Client: The target is a bacterial N-acetyltransferase domain-containing protein.

Target sequence: MSPKTREAAEKGLPNALFTVTLYDKDRLIGMGRVIGDGGTVFQIVDIAVLKSYQGQGYGSLIMEHIMQYIKGVAVESTYVSLIADYPADKLYTKFGFIPTEPDSGGMYIKY

Starting nanobody, numbered sequentially: EVQLQASGGGFVQPGGSLRLSCAASGATVSTNTVGWFRQAPGKEREFVSAIISVIGVIHYYADSVKGRFTISRDNSKNTVYLQMNSLRAEDTATYYCAWLVYNPRRGGRLYWGQGTQVTVSS

Predicted structure:
Amino acid sequence: MSPKTREAAEKGLPNALFTVTLYDKDRLIGMGRVIGDGGTVFQIVDIAVLKSYQGQGYGSLIMEHIMQYIKGVAVESTYVSLIADYPADKLYTKFGFIPTEPDSGGMYIKY
Amino acid sequence: EVQLQASGGGFVQPGGSLRLSCAASGATVSTNTVGWFRQAPGKEREFVSAIISVIGVIHYYADSVKGRFTISRDNSKNTVYLQMNSLRAEDTATYYCAWLVYNPRRGGRLYWGQGTQVTVSS
């Protein structure tokens, strides 16, 4: 997961549609965010679980919270996407996400 | 302060059943995610099941227990239950109830109850 500048975070974080953060006491151990326009397009971003907590089901738990939110607000033609860093694609496949290849691919610019 | 009390563990033969309970104070079962994790000796704690209450209500299970375990809640008693059927030796573990309590300032915080031991052995 790429780090974000403080300026970008201050501009972007208040505009998330849905955010999951998991703390074990004061330690941030996991997170995920949903951004989008609230109807036609949603993107799942910043899915992360602290390394020492991986393999214990927290990633699936985060995704289940996100998918319950999305299912509750999605309507016909709603499109939900994410960029899956390998090997996390296996997690997302369990929730019904499919690769866009070969019909399309992901593209990026980083500033 | 959220306090969780798990109970109902014990010794059972393979194929048997147990029902775990977790009562809470300081948080409401109907408005938070509530569930169970387990930890076998020498292993990391792992997710078992949860009731997830974001917009609707979803009962979610780890693949290893799906079809055998049923999670439920009783809002009037502020209690979550785990009905464990068709128990196997690999289900032997300390079972912890866990509540994810969402706070707008601090995000979702995991609270753990004391564990209850489940031992499946012939």
């Amino acid at each position: 997961m790429s780090p974000k500048t403080r300026e970008a975070a201050e501009k972007g974080l208040p505009n998330a549609l849905f955010t999951v953060t998991l703390y074990d006491k004061d330690r941030l151990i996991g997170m995920g965010r949903v951004i989008g326009d609230g109807g036609t397009v949603f993107q799942i971003v910043d899915i992360a679980v602290l390394k020492s907590y991986q393999g214990q089901g927290y990633g699936s738990l985060i995704m289940e919270h996100i998918m319950q939110y999305i299912k509750g607000v999605a309507v016909e033609s709603t499109y939900v996407s994410l960029i899956a860093d390998y090997p996390a694609d296996k997690l997302y496949t369990k929730f019904g996400f499919i690769p866009t290849e070969p019909d399309s691919g992901g593209m990026y610019i980083k500033y | 302060e959220v306090q969780l009390q798990a109970s109902g563990g014990g010794f059972v033969q393979p194929g048997g059943s147990l029902r775990l309970s977790c009562a809470a104070s300081g948080a409401t079962v109907s408005t938070n995610t509530v569930g169970w994790f387990r930890q076998a000796p020498g292993k990391e704690r792992e997710f078992v099941s949860a009731i997830i209450s974001v917009i609707g209500v979803i009962h979610y299970y780890a693949d290893s227990v799906k079809g055998r375990f049923t999670i439920s809640r009783d809002n009037s008693k502020n209690t979550v239950y785990l009905q464990m059927n068709s128990l196997r030796a690999e289900d032997t573990a300390t079972y912890y109830c866990a509540w994810l309590v969402y706070n707008p300032r601090r995000g979702g915080r995991l609270y753990w109850g004391q564990g209850t031991q489940v031992t499946v052995s012939s």

Consultant: Every structure and outcome here is predicted; none comes from measurement.

Client: The first trial makes S53H, R106S and R109K in the nanobody. Ser53 and Arg106 only graze the target, while Arg109 contacts its Tyr23 and Lys25 and forms a salt bridge with its Asp26. What happens?

Consultant: The variant is a poorer predicted binder, with no reliable pose. Lysine keeps the charge but may not reproduce arginine's hydrogen bonds, though any of the mutations could be responsible.

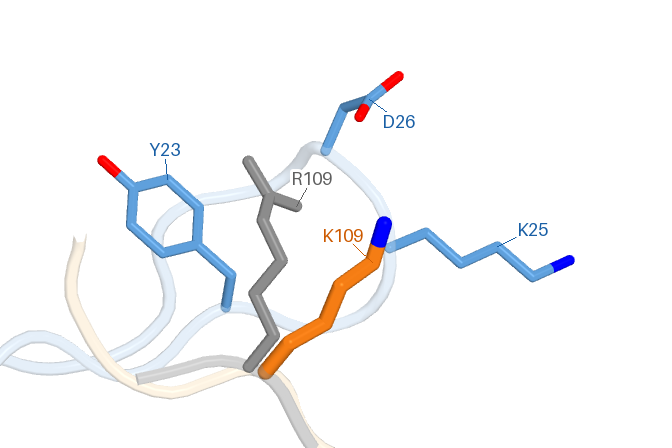
R109K beside target Tyr23, Lys25 and Asp26, with the old side chain gray, the new one orange and the target blue. The close-ups each come from a single predicted structure, whose polar contacts are dashed; the description keeps to bonds found in a majority of the models.

Client: What about I52F with G108P? Ile52, in CDR2, lies against the target's helical Glu64 and His65. Gly108, in CDR3, pairs backbone to backbone with its strand residues Thr21 and Tyr23.

Consultant: These are expected to reduce affinity sharply, and the placement is uncertain. Proline has no backbone NH to donate, so it probably disrupts the strand pairing; phenylalanine may also crowd the helix.

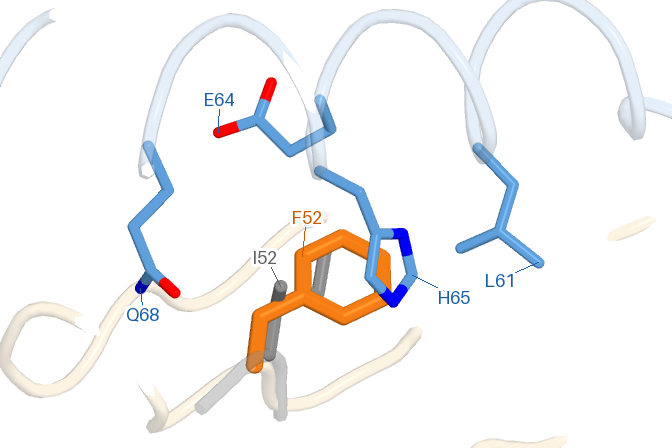
I52F overlaid on the earlier pose, near target Glu64, His65 and Gln68.

Client: And Y102W with L110V? Tyr102 has no lasting contact, while Leu110 bonds to the target's Tyr23 backbone and rests on its Tyr58.

Consultant: That design is predicted to bind worse, without a dependable pose. Valine may be too short to reach Tyr58, although tryptophan could also disturb CDR3.

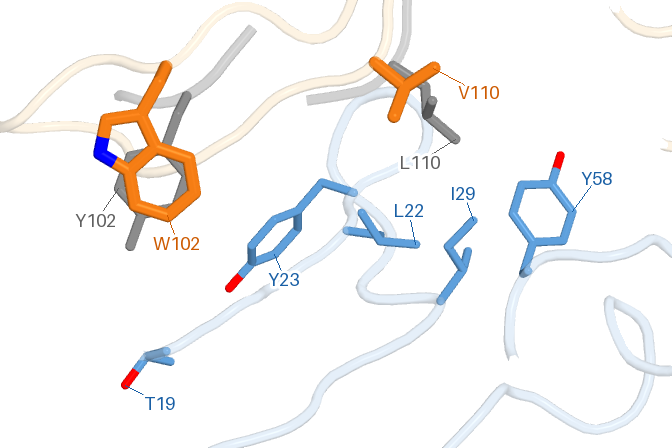
Y102W and L110V overlaid on the earlier pose, near target Tyr23 and Tyr58.

Client: Next come I55R and G108Y. Ile55 touches target Gln68, Tyr69 and Gly72; Gly108 offers only its backbone.

Consultant: The result is a better predicted binder and becomes the baseline. Tyr108 keeps the strand pairing and adds packing on target Val20 and His65, while Arg55 lies against target Tyr69, Gly72 and Val73. A ring filling space between strand and helix plausibly helps, but arginine may contribute too.

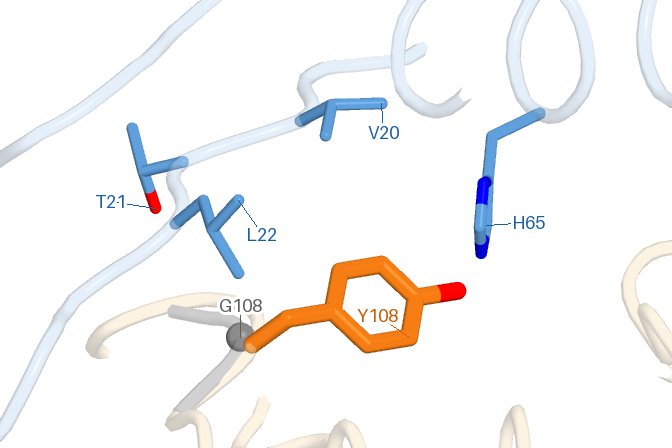
G108Y among target Val20, Thr21, Leu22 and His65.

Client: How do L100I, Y108F and R109K fare? Leu100 contacts target Leu22 and Leu61, Tyr108 covers Val20 and His65, and Arg109 bonds to Lys25 and Asp26.

Consultant: Together they are expected to reduce affinity. Phe108 keeps tyrosine's contacts and adds target Phe18, but Ile100 scarcely reaches the two leucines, and Lys109 rests on target Tyr23 and Lys25 without the salt bridge. Those losses may outweigh the gain.

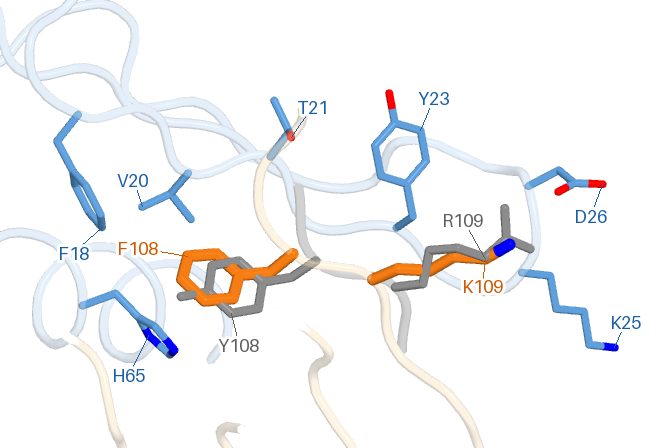
Y108F and R109K with target Phe18, Val20, Tyr23, Asp26 and His65.

Client: Suppose we make G56P and Y108Q. Gly56 hydrogen-bonds through its backbone to target Gln68, and Tyr108 sits on Val20 and His65.

Consultant: The variant is predicted to bind far worse and has no trustworthy pose. Proline could distort the CDR2 turn, and glutamine is a polar, flexible substitute for a ring.

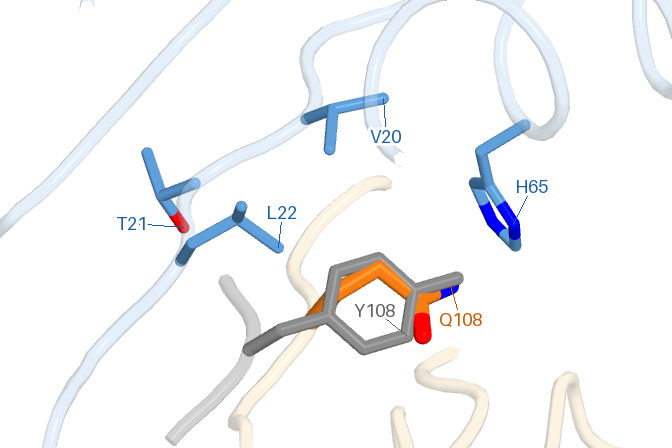
Y108Q near target Val20, Leu22 and His65.

Client: What of I58R and L110A? Ile58 leans on target Glu64 and Gln68; Leu110 pairs with Tyr23 and touches Asp24 and Tyr58.

Consultant: This is a much poorer predicted binder, with its position unresolved. Alanine probably gives up leucine's packing, and any attraction between Arg58 and target Glu64 seems insufficient to compensate.

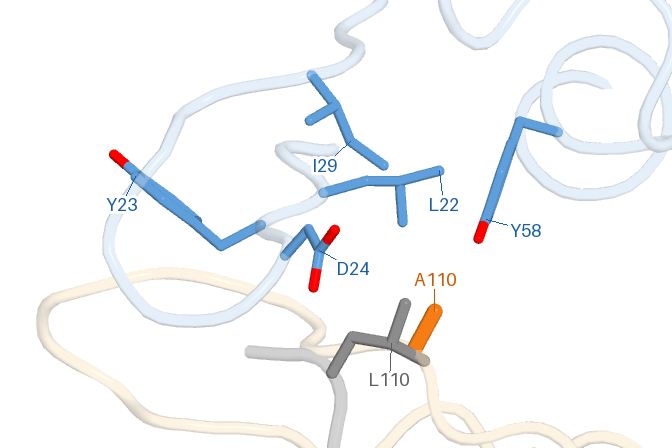
L110A near target Tyr23, Asp24 and Tyr58.

Client: The next trial pairs T33S with Y108S. Thr33, in CDR1, hydrogen-bonds to target His65, which Tyr108 also touches.

Consultant: Expect a large reduction in affinity; no convincing pose emerges. Both mutations remove carbon around that histidine, so lost packing is a reasonable guess.

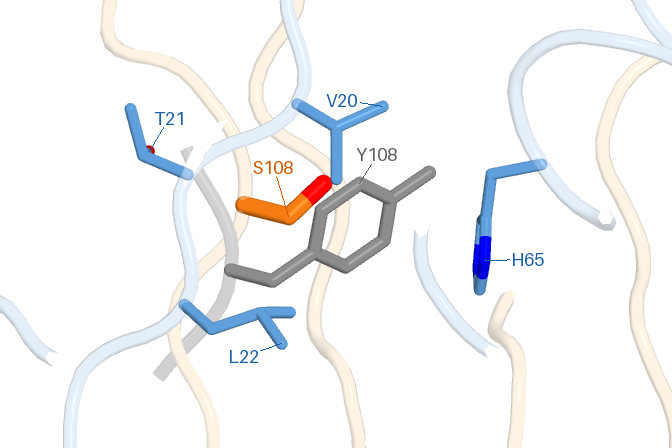
Y108S beside target Val20 and His65.

Client: What if CDR2 takes I52V and G56L? Ile52 packs against target Glu64 and His65, and both residues make backbone bonds to Gln68.

Consultant: It is predicted to bind much worse, and cannot be placed reliably. Valine shortens a packing side chain, while leucine may not tolerate a backbone shape open to glycine.

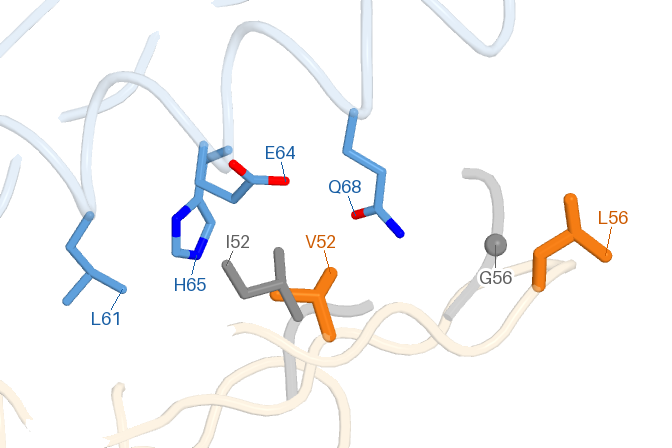
I52V and G56L overlaid on the earlier pose, near target Glu64, His65 and Gln68.

Client: And I52Q with V54L? Ile52 has those same contacts, and Val54 touches target Phe18, His65, Gln68 and Tyr69.

Consultant: The pair gives a poorer predicted binder in a shifted pose. Gln52 bonds to the target's Leu61 backbone, and Leu54 lies along its Leu61, Glu64, His65 and Gln68. However, nanobody Thr33 leaves target His65 and nanobody Phe37 leaves target Tyr58, perhaps costing more than the new contacts supply.

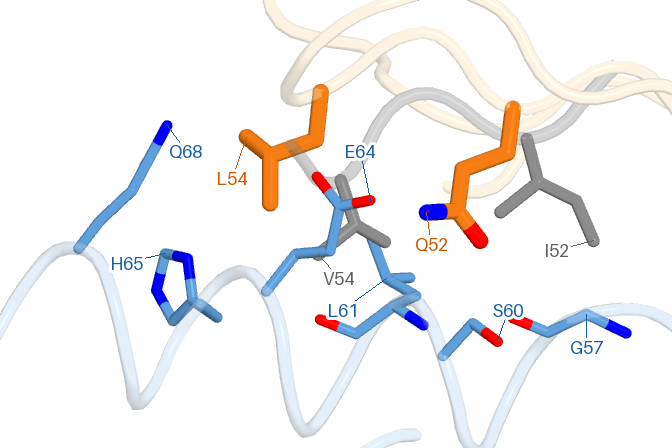
V54L and I52Q near target Leu61, Glu64 and His65, with the old binder overlaid on the new pose.

Client: Take T33S with Y108L. Thr33 and Tyr108 both contact target His65, and the tyrosine also reaches Val20.

Consultant: These are expected to reduce affinity greatly. Ser33 keeps threonine's contacts, and Leu108 retains the strand pairing and His65 but loses Val20. That hints at a preference for a ring, though the contacts hardly explain so large a drop.

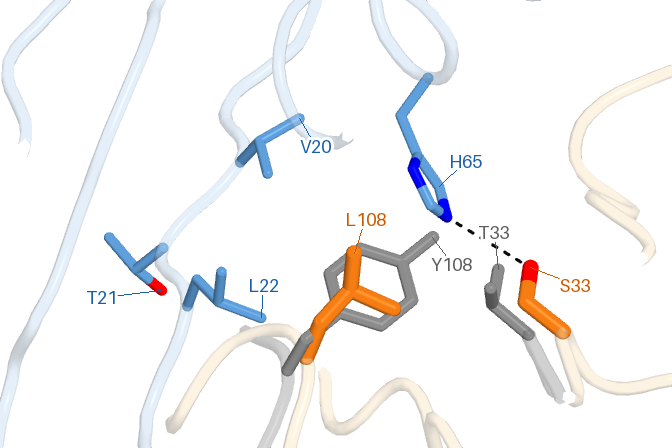
Y108L and T33S near target Val20, Thr21 and His65.

Client: Now T33Y, G107E and R109L. Thr33 bonds to target His65, Gly107 brushes Thr21, and Arg109 holds Lys25 and Asp26.

Consultant: This combination is predicted to bind better and is the new baseline. The pose shifts: Tyr33 bonds to the target's Gln56 backbone and packs on its Tyr58 and Leu61, while Glu107 and Leu109 both meet target Tyr23. The Asp26 salt bridge is dispensable here, as is nanobody Phe47's backbone bond to target Gln56. Broader packing may compensate, but no mutation can be credited alone.

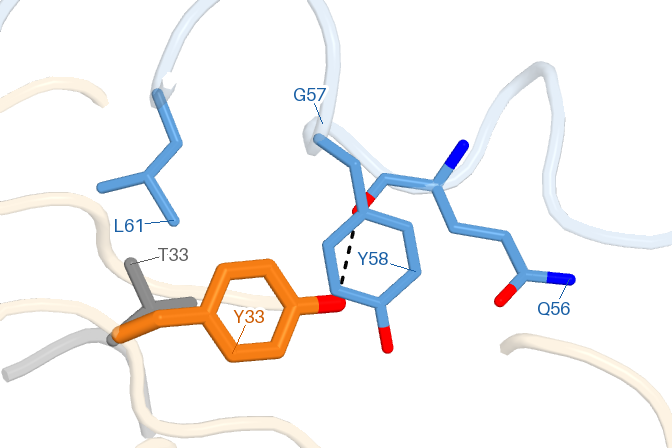
T33Y with target Gln56, Tyr58 and Leu61, the old binder overlaid on the new pose.

Client: How about L100V and R106T? Leu100 now rests on target Tyr58, and Arg106 skims the stretch from Phe18 to Thr21.

Consultant: They are expected to enhance affinity, and both join the baseline. Val100 packs on target Leu22 and Leu61, Thr106 makes a backbone hydrogen bond to target Thr21, and nanobody Leu110 regains target Tyr58. The smaller side chains may let CDR3 settle more closely.

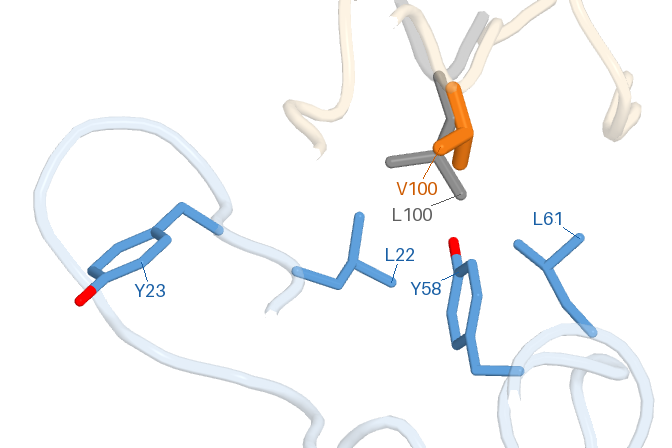
L100V among target Leu22, Tyr58 and Leu61.

Client: What follows from Y33P and R55K? Tyr33 spans target Gln56, Gly57, Tyr58 and Leu61. Arg55 now forms a salt bridge with target Glu64 and touches Met67 and Gln68.

Consultant: A far poorer predicted binder, lacking a credible pose. Proline removes both ring and hydroxyl, which may matter more than exchanging one positive side chain for another.

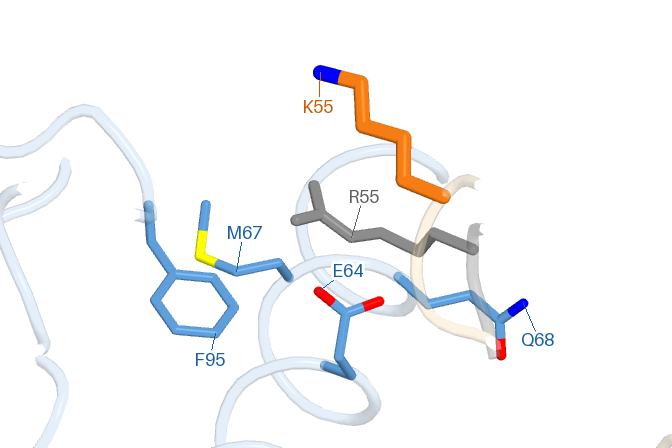
R55K overlaid on the earlier pose, near target Glu64, Met67 and Gln68.

Client: Consider V54D, L109I and L110E. Val54 contacts target Glu64, His65 and Gln68; Leu109 lies on Tyr23; Leu110 touches Asp24 and Tyr58.

Consultant: The design is predicted to bind far worse, with no settled placement. Two nonpolar residues become acidic beside the target's Glu64 and Asp24, so repulsion is plausible.

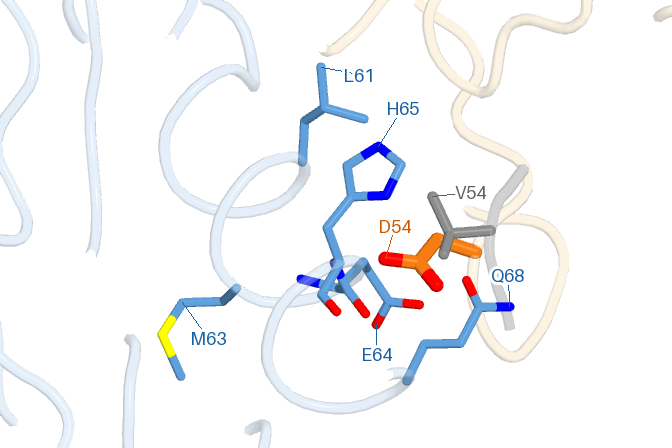
V54D overlaid on the earlier pose, near target Glu64, His65 and Gln68.

Client: And R105L with Y108Q? Arg105 has no persistent partner, while Tyr108 pairs with the target strand and packs on Val20, Leu22 and His65.

Consultant: A steep reduction in affinity is expected, and the pose is unclear. Losing the ring is again the likelier cause, though Leu105 could alter the loop.

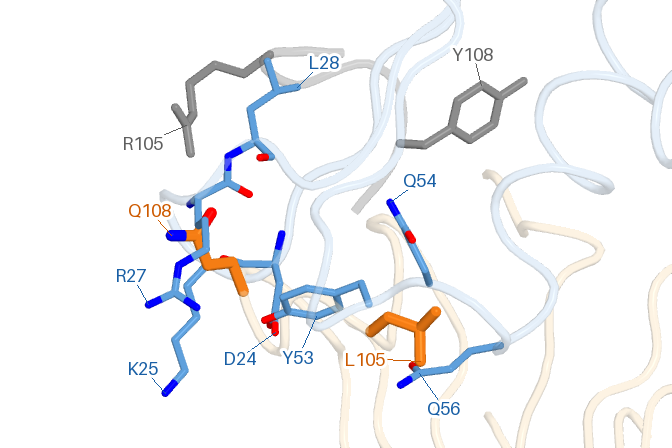
Y108Q and R105L overlaid on the earlier pose, with target Asp24, Lys25, Arg27 and Gln56.

Client: What about Y33G and L110I? Tyr33 and Leu110 both pack on target Tyr58, alongside their hydrogen bonds to Gln56 and Tyr23, respectively.

Consultant: That makes a much poorer predicted binder with no reliable arrangement. Glycine presumably leaves a gap, and isoleucine's earlier branching may fit less well.

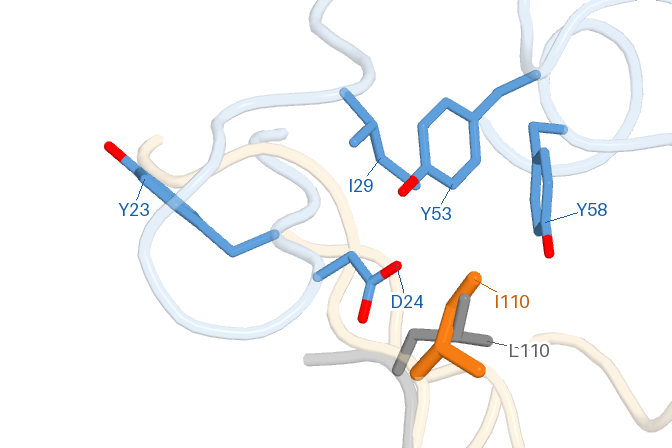
L110I overlaid on the earlier pose, near target Tyr23, Asp24 and Tyr58.

Client: And Y33Q with L110H, replacing those same two neighbors of target Tyr58?

Consultant: This variant is predicted to bind much worse, its pose undetermined. Both replacements are more polar and probably cover that hydrophobic patch poorly.

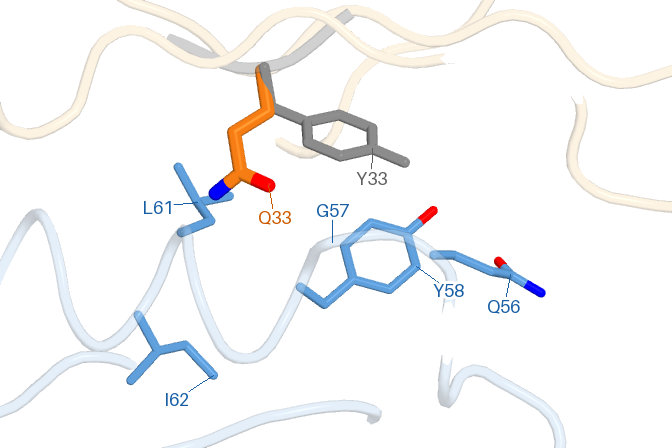
Y33Q overlaid on the earlier pose, near target Gln56, Tyr58 and Leu61.

Client: Which design is best overall?

Consultant: The one carrying T33Y, I55R, L100V, R106T, G107E, G108Y and R109L. It is predicted to bind far better than the start, with a confidently modelled interface.

Its sequence: EVQLQASGGGFVQPGGSLRLSCAASGATVSTNYVGWFRQAPGKEREFVSAIISVRGVIHYYADSVKGRFTISRDNSKNTVYLQMNSLRAEDTATYYCAWVVYNPRTEYLLYWGQGTQVTVSS

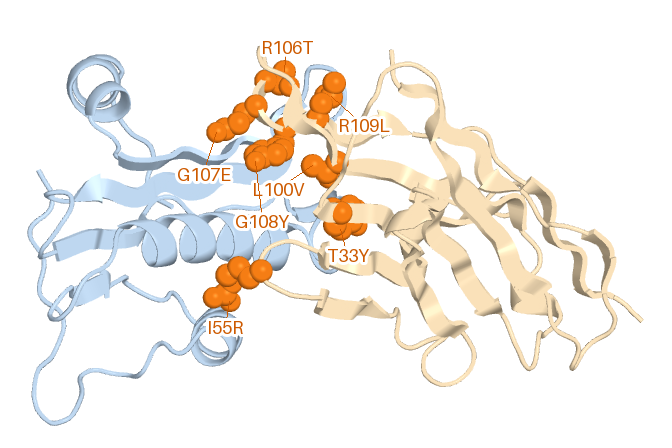
The final complex, with the target pale blue, the binder pale orange and the mutated side chains as orange spheres.

Client: So what does this target want from a binder?

Consultant: The predictions favor a CDR3 that pairs with the target's strand at Thr21 and Tyr23, using the backbones of nanobody positions 108 and 110. They favor tyrosine at 108, covering target Val20, Leu22 and His65, and leucine at 110, against target Tyr58. Nanobody Tyr33 and the compact Val100 complete the packing around target Leu61, while Thr106, Glu107 and Leu109 line the strand.

Along the target's helix, the preferred arrangement has nonpolar nanobody Ile52, Val54 and Ile58, with Arg55 reaching target Glu64.

Since mutations always come in groups, individual preferences remain inferences. The predictions argue against proline at nanobody positions 33, 56 or 108, nonaromatic replacements for Tyr33 or Tyr108, shortening Leu110 or making it polar, and placing acidic side chains beside the target's Glu64 and Asp24.